The target is the antirepressor protein C-terminal domain-containing protein from Bacillota, possibly a single domain of it.

Target sequence: MNDVLNVTATQIDDMKHCIGFAIQRVKRGKYKAYRNRYIASDDNRGWDDLVSKGLARKQSFKNGSGENPQLYYLSEEGFRFLGGLLEVKITEMD

Starting nanobody, numbered sequentially along the chain: EVQLVESGGGVVQPGGSLRLSCVASRIDVSISTMAWYRQTPGNQRDWLATIGSRGGIRYADSVKGRFTVSRDNAKNTVYLQMNSLRPEDTALYYCRDLNTDYWGQGTLVTVSS

Computed backbone of the complex, before any changes:
Amino acid sequence: MNDVLNVTATQIDDMKHCIGFAIQRVKRGKYKAYRNRYIASDDNRGWDDLVSKGLARKQSFKNGSGENPQLYYLSEEGFRFLGGLLEVKITEMD
Amino acid sequence: EVQLVESGGGVVQPGGSLRLSCVASRIDVSISTMAWYRQTPGNQRDWLATIGSRGGIRYADSVKGRFTVSRDNAKNTVYLQMNSLRPEDTALYYCRDLNTDYWGQGTLVTVSS
């Protein structure tokens, strides 16, 4: 239970950026993510690794720039993993 | 300006132990989420461990059971106790404040026979 996945500093930073995380927006240990998206011009190795680990999902992004635009976003497990690292309960805003 | 200064690196034989220290200034580690990373040449910095202000501790699978993170709030210092060291643990070790994203300068650990 609770095996912690191997991830890089860049992957953690990308997950934070994906949901717009800023410590100033944390209220009583909770963060409501006002976005959950990362748009890439092609497949992204770091994000594909997160997808393979169940922390993220991907889908084609038809209106994006690039040869094979992709939309990445955090899964429920991704919220729990990132929230566990930051000691914050992360939920999506309605 | 925030400063994080790692120390305690050195040369050690396989199976040995080292304790790294990260002394912080201009931030209060007691209310911060602090983390340890390591980096080998040509690679990204790998996350190793995190210790939060409320005592939440997480480890990467690669070091679980061998490394222990701890904190001394009175000294504004975070530690990484490394046991059962292996040659693949040879790296530059960094601490980081995950709330402000500041990095330390790193301390070198070499594990060789």

All structures and binding changes here come from a computational model that scores predicted interfaces; none is measured.

## Step 1

Problem: In the binder's CDR2, Gly52 grazes target Glu87, while Ser53 and Arg54 hydrogen-bond to it. What does Gly52→Leu + Ser53→Asp + Arg54→Ala do?

Solution: It is predicted to destabilize the complex greatly, leaving no reliable binding arrangement. Adding negative charge and removing positive charge near a glutamate may hurt, but the three effects cannot be separated.

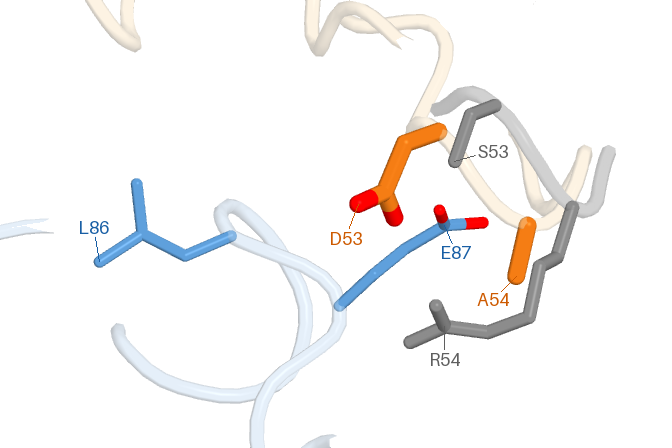
Arg54→Ala and Ser53→Asp by target Leu86 and Glu87, with old side chains gray, new ones orange and target residues blue. Only one of the repeated predictions is pictured each time, with dashes for its possible hydrogen bonds; some don't hold up in repeat predictions, and the text doesn't count them.

## Step 2

Problem: Besides those CDR2 contacts, the binder's CDR3 Asp101 forms a salt bridge with target Lys16, close to the like-charged Asp13. How does Gly52→Asn + Arg54→Tyr + Asp101→Glu fare?

Solution: It is inferior by the score. The model cannot place it with confidence, and no single mutation can be blamed.

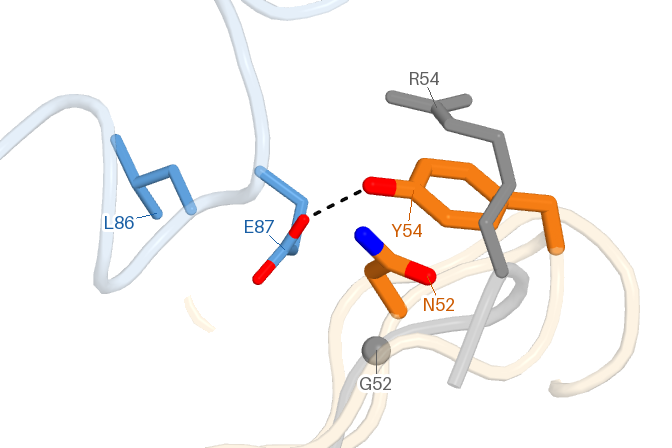
Arg54→Tyr and Gly52→Asn by target Leu86 and Glu87.

## Step 3

Problem: The binder's CDR2 Arg58 lies against target Gly84 and Leu85. What follows from Arg58→Asn?

Solution: The modelled interaction gets much weaker, with no dependable placement. Asparagine probably lacks the reach to cover this helix end.

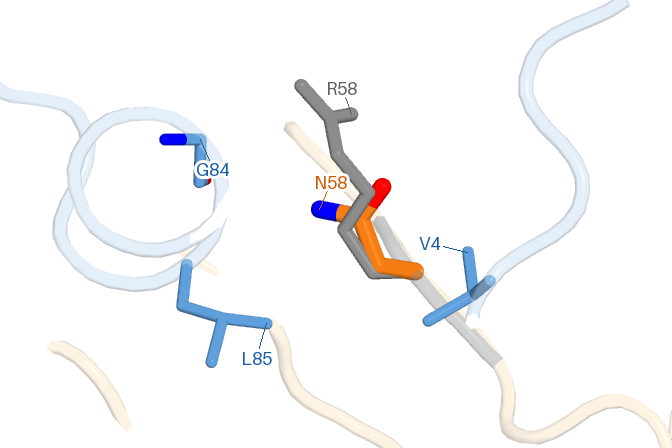
Arg58→Asn near target Val4, Gly84 and Leu85.

## Step 4

Problem: Binder Gly52 makes only glancing contact with target Glu87. What is the effect of Gly52→Ile alone?

Solution: Expect a far weaker binder, whose position is uncertain. The loop may need glycine's small size or backbone flexibility.

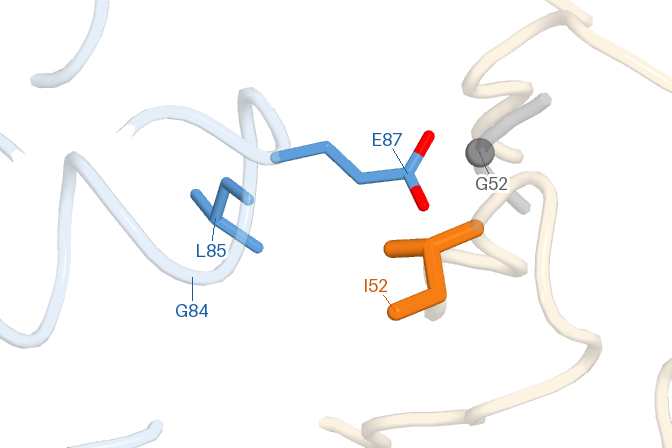
Gly52→Ile near target Gly84, Leu85 and Glu87.

## Step 5

Problem: The binder's CDR1 Thr33 brushes target Leu85 and Leu86, its Gly55 backbone hydrogen-bonds to Glu87, and its CDR3 Arg96 pairs with Asp13. What about Thr33→Tyr + Gly55→Asn + Arg96→Trp?

Solution: The variant is far inferior by the score, and no convincing complex emerges. Tryptophan cannot keep the salt bridge and tyrosine may crowd the leucines, though neither effect is isolated.

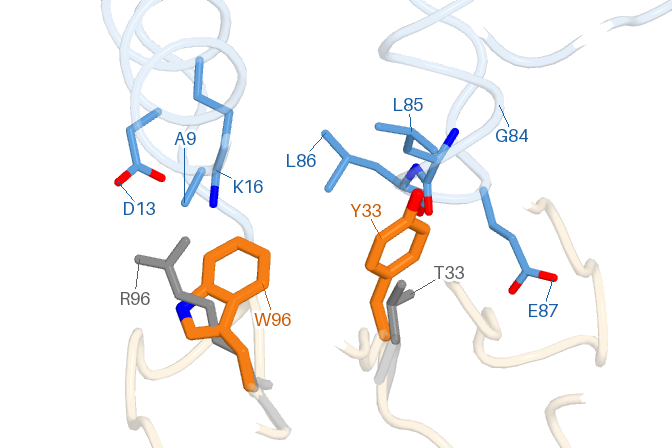
Thr33→Tyr and Arg96→Trp with target Asp13, Leu85 and Leu86.

## Step 6

Problem: Binder Thr33 only skims target Leu85 and Leu86. How does Thr33→Ser fare?

Solution: It is predicted to stabilize the complex greatly and becomes the parent. Ser33 hydrogen-bonds to the backbone of both leucines and rests against Leu86. Binder Trp47 also gains contact with target Phe81, and binder Ser53 adds a hydrogen bond to Glu87. Removing the methyl group probably lets the hydroxyl settle closer.

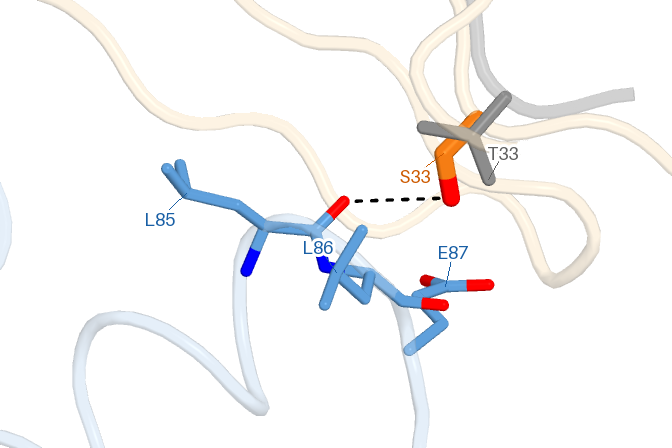
Thr33→Ser by target Leu85, Leu86 and Glu87.

## Step 7

Problem: Binder Ser53 now hydrogen-bonds to target Glu87 through both backbone and side chain. What does Ser53→Pro do?

Solution: The modelled interaction gets stronger, so this is the new parent. Proline gives up both bonds and simply leans on Glu87. Its ring may hold CDR2 in a suitable shape, outweighing that loss.

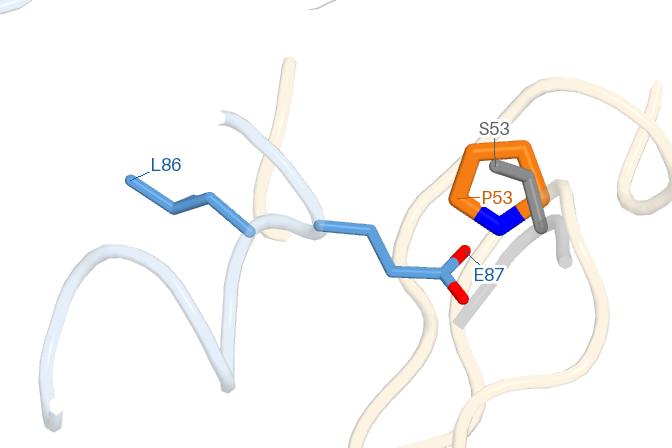
Ser53→Pro by target Leu86 and Glu87.

## Step 8

Problem: Binder Arg58 still covers target Gly84 and Leu85. What happens with Arg58→Lys?

Solution: The score is essentially unchanged, and the parent stays. Lysine touches the same residues, while binder Asp61 gains a hydrogen bond to the target's Val4 backbone. Either long, positive side chain seems to serve.

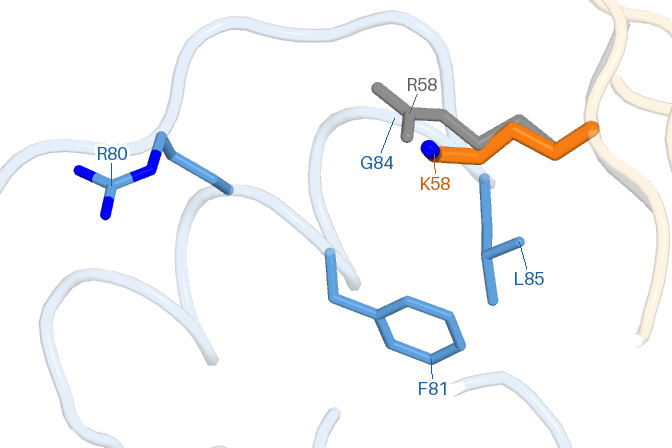
Arg58→Lys near target Gly84 and Leu85.

## Step 9

Problem: The binder's CDR3 Leu98 nestles against target Leu86, and its backbone hydrogen-bonds to Lys16. How does Leu98→Asp fare?

Solution: It is predicted to destabilize the complex severely, with no trustworthy arrangement. Despite the nearby lysine, trading hydrophobic contact for a charge beside Leu86 is probably costly.

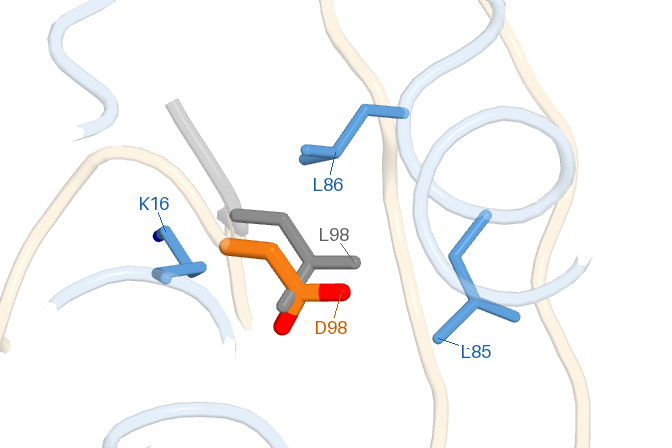
Leu98→Asp near target Lys16, Leu85 and Leu86.

## Step 10

Problem: Binder Gly52 sits at the edge of contact with the acidic target Glu87. What does Gly52→Arg do?

Solution: The modelled interaction gets far weaker, and the placement is unreliable. Every replacement of Gly52 has scored worse, suggesting that space or loop shape matters more than complementary charge.

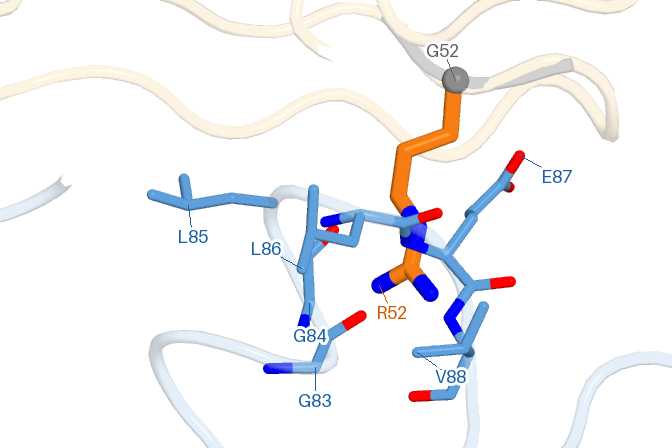
Gly52→Arg beside target Leu85, Leu86 and Glu87.

## Step 11

Problem: Binder Gly55 now just grazes target Glu87, binder Arg96 pairs with Asp13, and CDR3 Asn99 touches Ile23. What follows from Gly55→Tyr + Arg96→Trp + Asn99→Leu?

Solution: This is expected to be a much weaker binder. The Tyr55 backbone bonds to Glu87, Trp96 meets Ala9, and Leu99 reaches Phe21, Ile23 and Leu86. However, the salt bridge disappears, binder Arg54 stops resting on Glu87, and binder Leu98 leaves Leu86. These losses may outweigh the gains, though no one mutation is singled out.

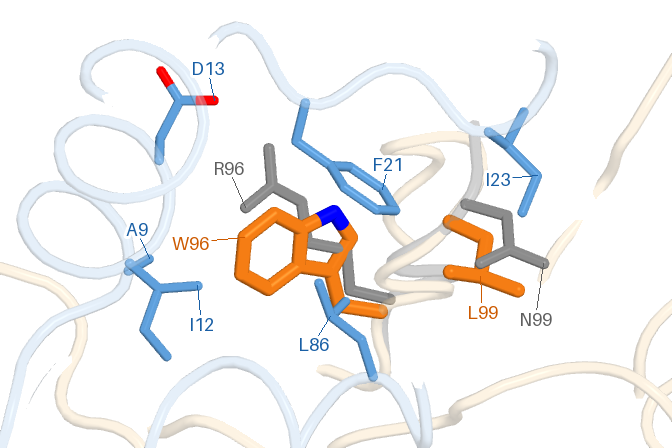
Asn99→Leu and Arg96→Trp with target Ala9, Asp13, Phe21, Ile23 and Leu86.

## Step 12

Problem: The binder's CDR2 Thr50 sits against target Leu85. How does Thr50→Met fare?

Solution: It is far inferior by the score. The nanobody docks differently, with Met50 just brushing target Ile39. The longer side chain probably does not fit the original site.

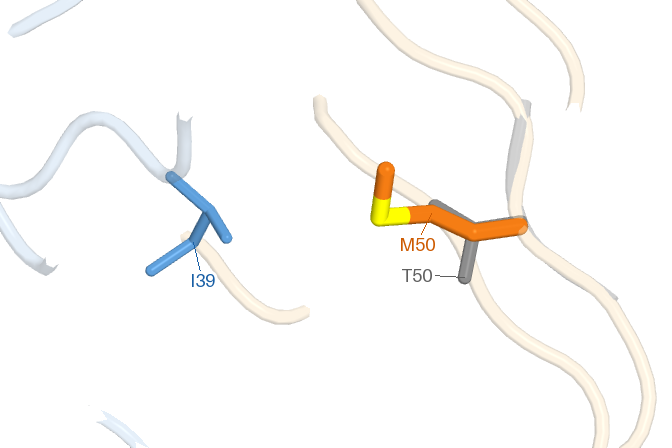
Thr50→Met near target Ile39.

## Step 13

Problem: Binder Ser33 hydrogen-bonds to the target's Leu85 backbone and touches Leu86. What is the effect of Ser33→Tyr?

Solution: The modelled interaction gets much weaker, with no credible docking. The ring likely cannot fit where serine's hydroxyl meets the backbone.

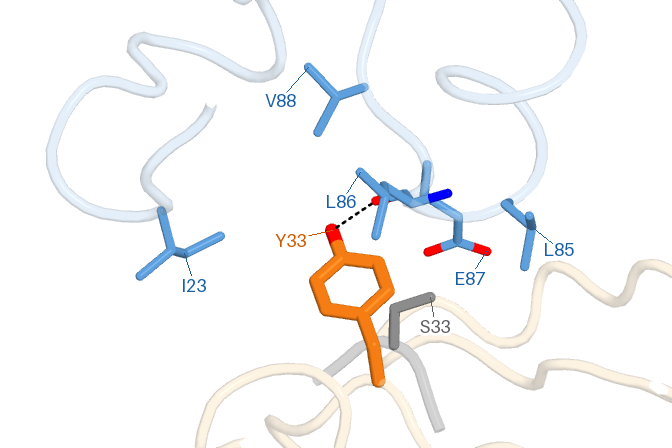
Ser33→Tyr by target Leu85, Leu86 and Glu87.

## Step 14

Problem: The backbone of the binder's CDR2 Gly56 hydrogen-bonds to target Glu87. What does Gly56→Glu do?

Solution: It is predicted to destabilize the complex greatly. The binder adopts another position, where Glu56 hydrogen-bonds to target Tyr38. Repulsion from Glu87 is a plausible cause.

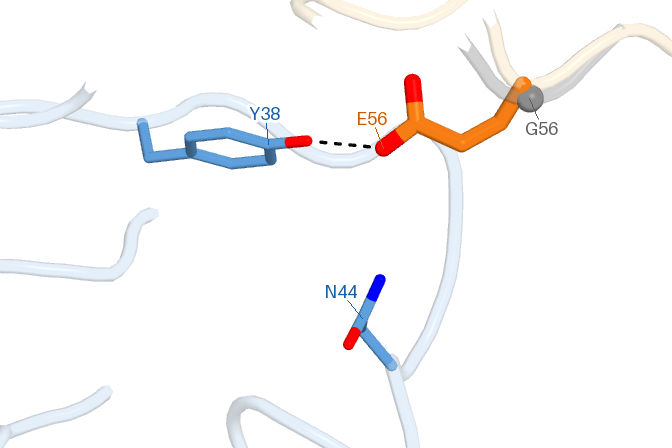
Gly56→Glu near target Tyr38 and Asn44.

## Step 15

Problem: Given that same backbone bond from binder Gly56 to target Glu87, how does Gly56→Pro fare?

Solution: A far weaker binder is expected. Pro56 touches Glu87 but has no amide hydrogen to donate, and binder Leu98 loses contact with target Leu86. The missing bond or a distorted loop could explain the drop.

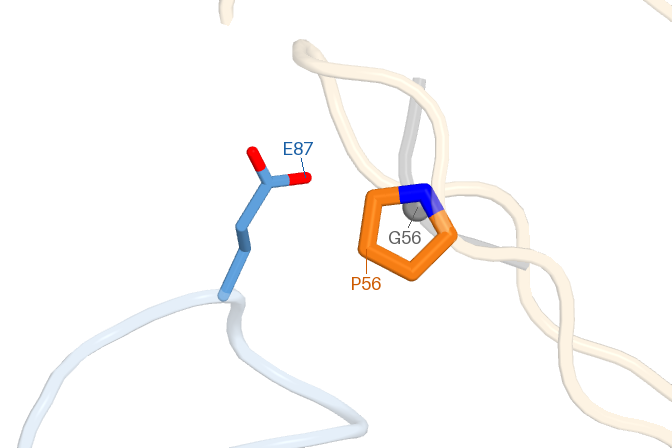
Gly56→Pro beside target Glu87.

## Step 16

Problem: Binder Gly56 bonds to target Glu87, binder Arg58 covers Gly84 and Leu85, and binder Asn99 touches Ile23. What about Gly56→Lys + Arg58→Lys + Asn99→Phe?

Solution: The variant is superior by the score and becomes the parent. Lys56 keeps the backbone bond and lies along Gly84 and Glu87, Lys58 retains Leu85, and Phe99 contacts Phe21, Ile23 and Leu86. Binder Arg54 gains a salt bridge to Glu87, and binder Gly55 a backbone bond to it.

Arg58→Lys was neutral alone, so positive charge near Glu87, wider hydrophobic contact, or both may be responsible. Leu99 reached the same patch in step 11, so those contacts do not guarantee a gain.

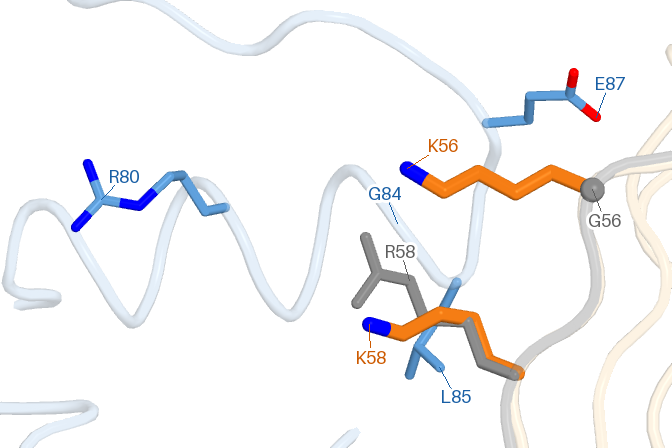
Arg58→Lys and Gly56→Lys by target Gly84, Leu85 and Glu87.

## Step 17

Problem: In this parent, binder Ser33 still bonds to the target's Leu85 backbone and touches Leu86. How does Ser33→Tyr fare here?

Solution: It is again far inferior by the score and cannot be placed reliably. The changes elsewhere apparently make no room for the ring.

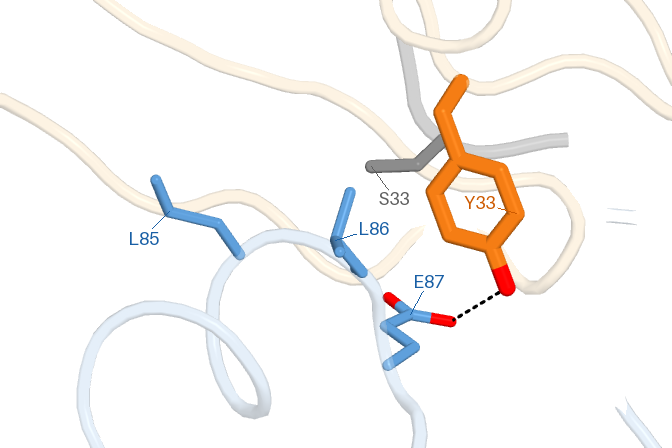
Ser33→Tyr near target Leu85, Leu86 and Glu87.

## Step 18

Problem: With binder Ser33 making those same contacts to target Leu85 and Leu86, what does Ser33→Trp do?

Solution: The modelled interaction gets far weaker, with no well-defined complex. Serine outscores threonine, tyrosine and tryptophan, which points to a tight space.

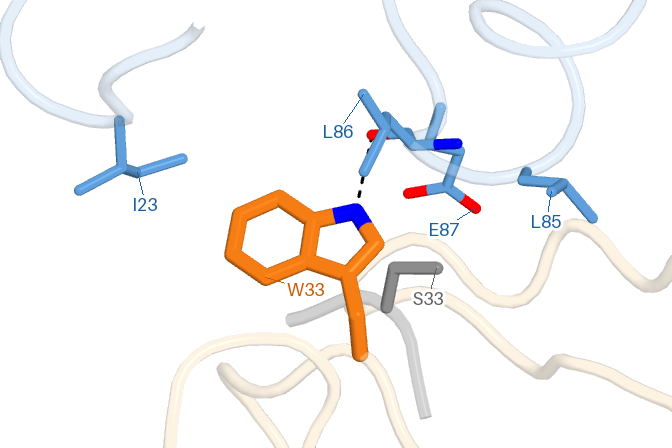
Ser33→Trp near target Ile23, Leu85, Leu86 and Glu87.

## What the predictions favor

The best design comes from step 16 and carries Thr33→Ser + Ser53→Pro + Gly56→Lys + Arg58→Lys + Asn99→Phe. It is expected to be a far stronger binder than the start, and its interface is modelled with confidence.

Final sequence: EVQLVESGGGVVQPGGSLRLSCVASRIDVSISSMAWYRQTPGNQRDWLATIGPRGKIKYADSVKGRFTVSRDNAKNTVYLQMNSLRPEDTALYYCRDLFTDYWGQGTLVTVSS

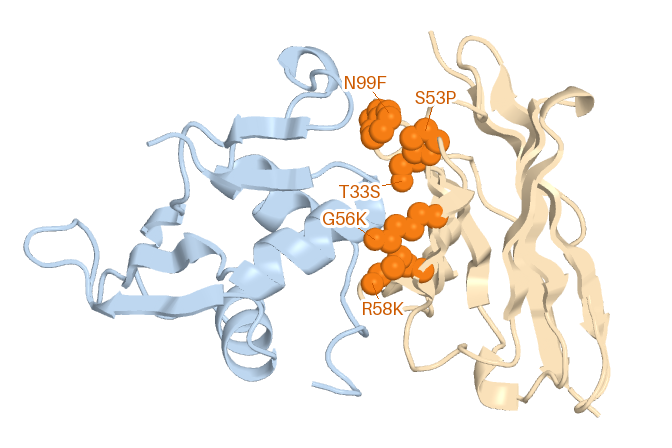
The whole final complex, with the target pale blue, the binder pale orange and the mutated side chains as orange spheres.

Along the target's Gly84 to Glu87 stretch, the predictions favor a small hydroxyl at binder position 33, compact Thr50, Gly52, rigid Pro53 and a long, positive side chain at 58. Target Glu87 is held by Arg54's salt bridge and backbone bonds from binder residues 54 to 56, with lysine accepted at 56.

In CDR3, the favored design sets hydrophobic Leu98 against target Leu86 and Phe99 against Phe21, Ile23 and Leu86. Binder Arg96 and Asp101 pair with target Asp13 and Lys16, though neither is tested alone. The unmutated framework, including Tyr37, Gln44, Arg45, Trp47, Asp61 and Trp103, holds the target's N-terminal segment, with Trp47 also reaching Phe81 and Leu85.

The predictions argue against aromatic rings at binder position 33, methionine at 50, replacing Gly52, glutamate or proline at 56, asparagine at 58 and aspartate at 98.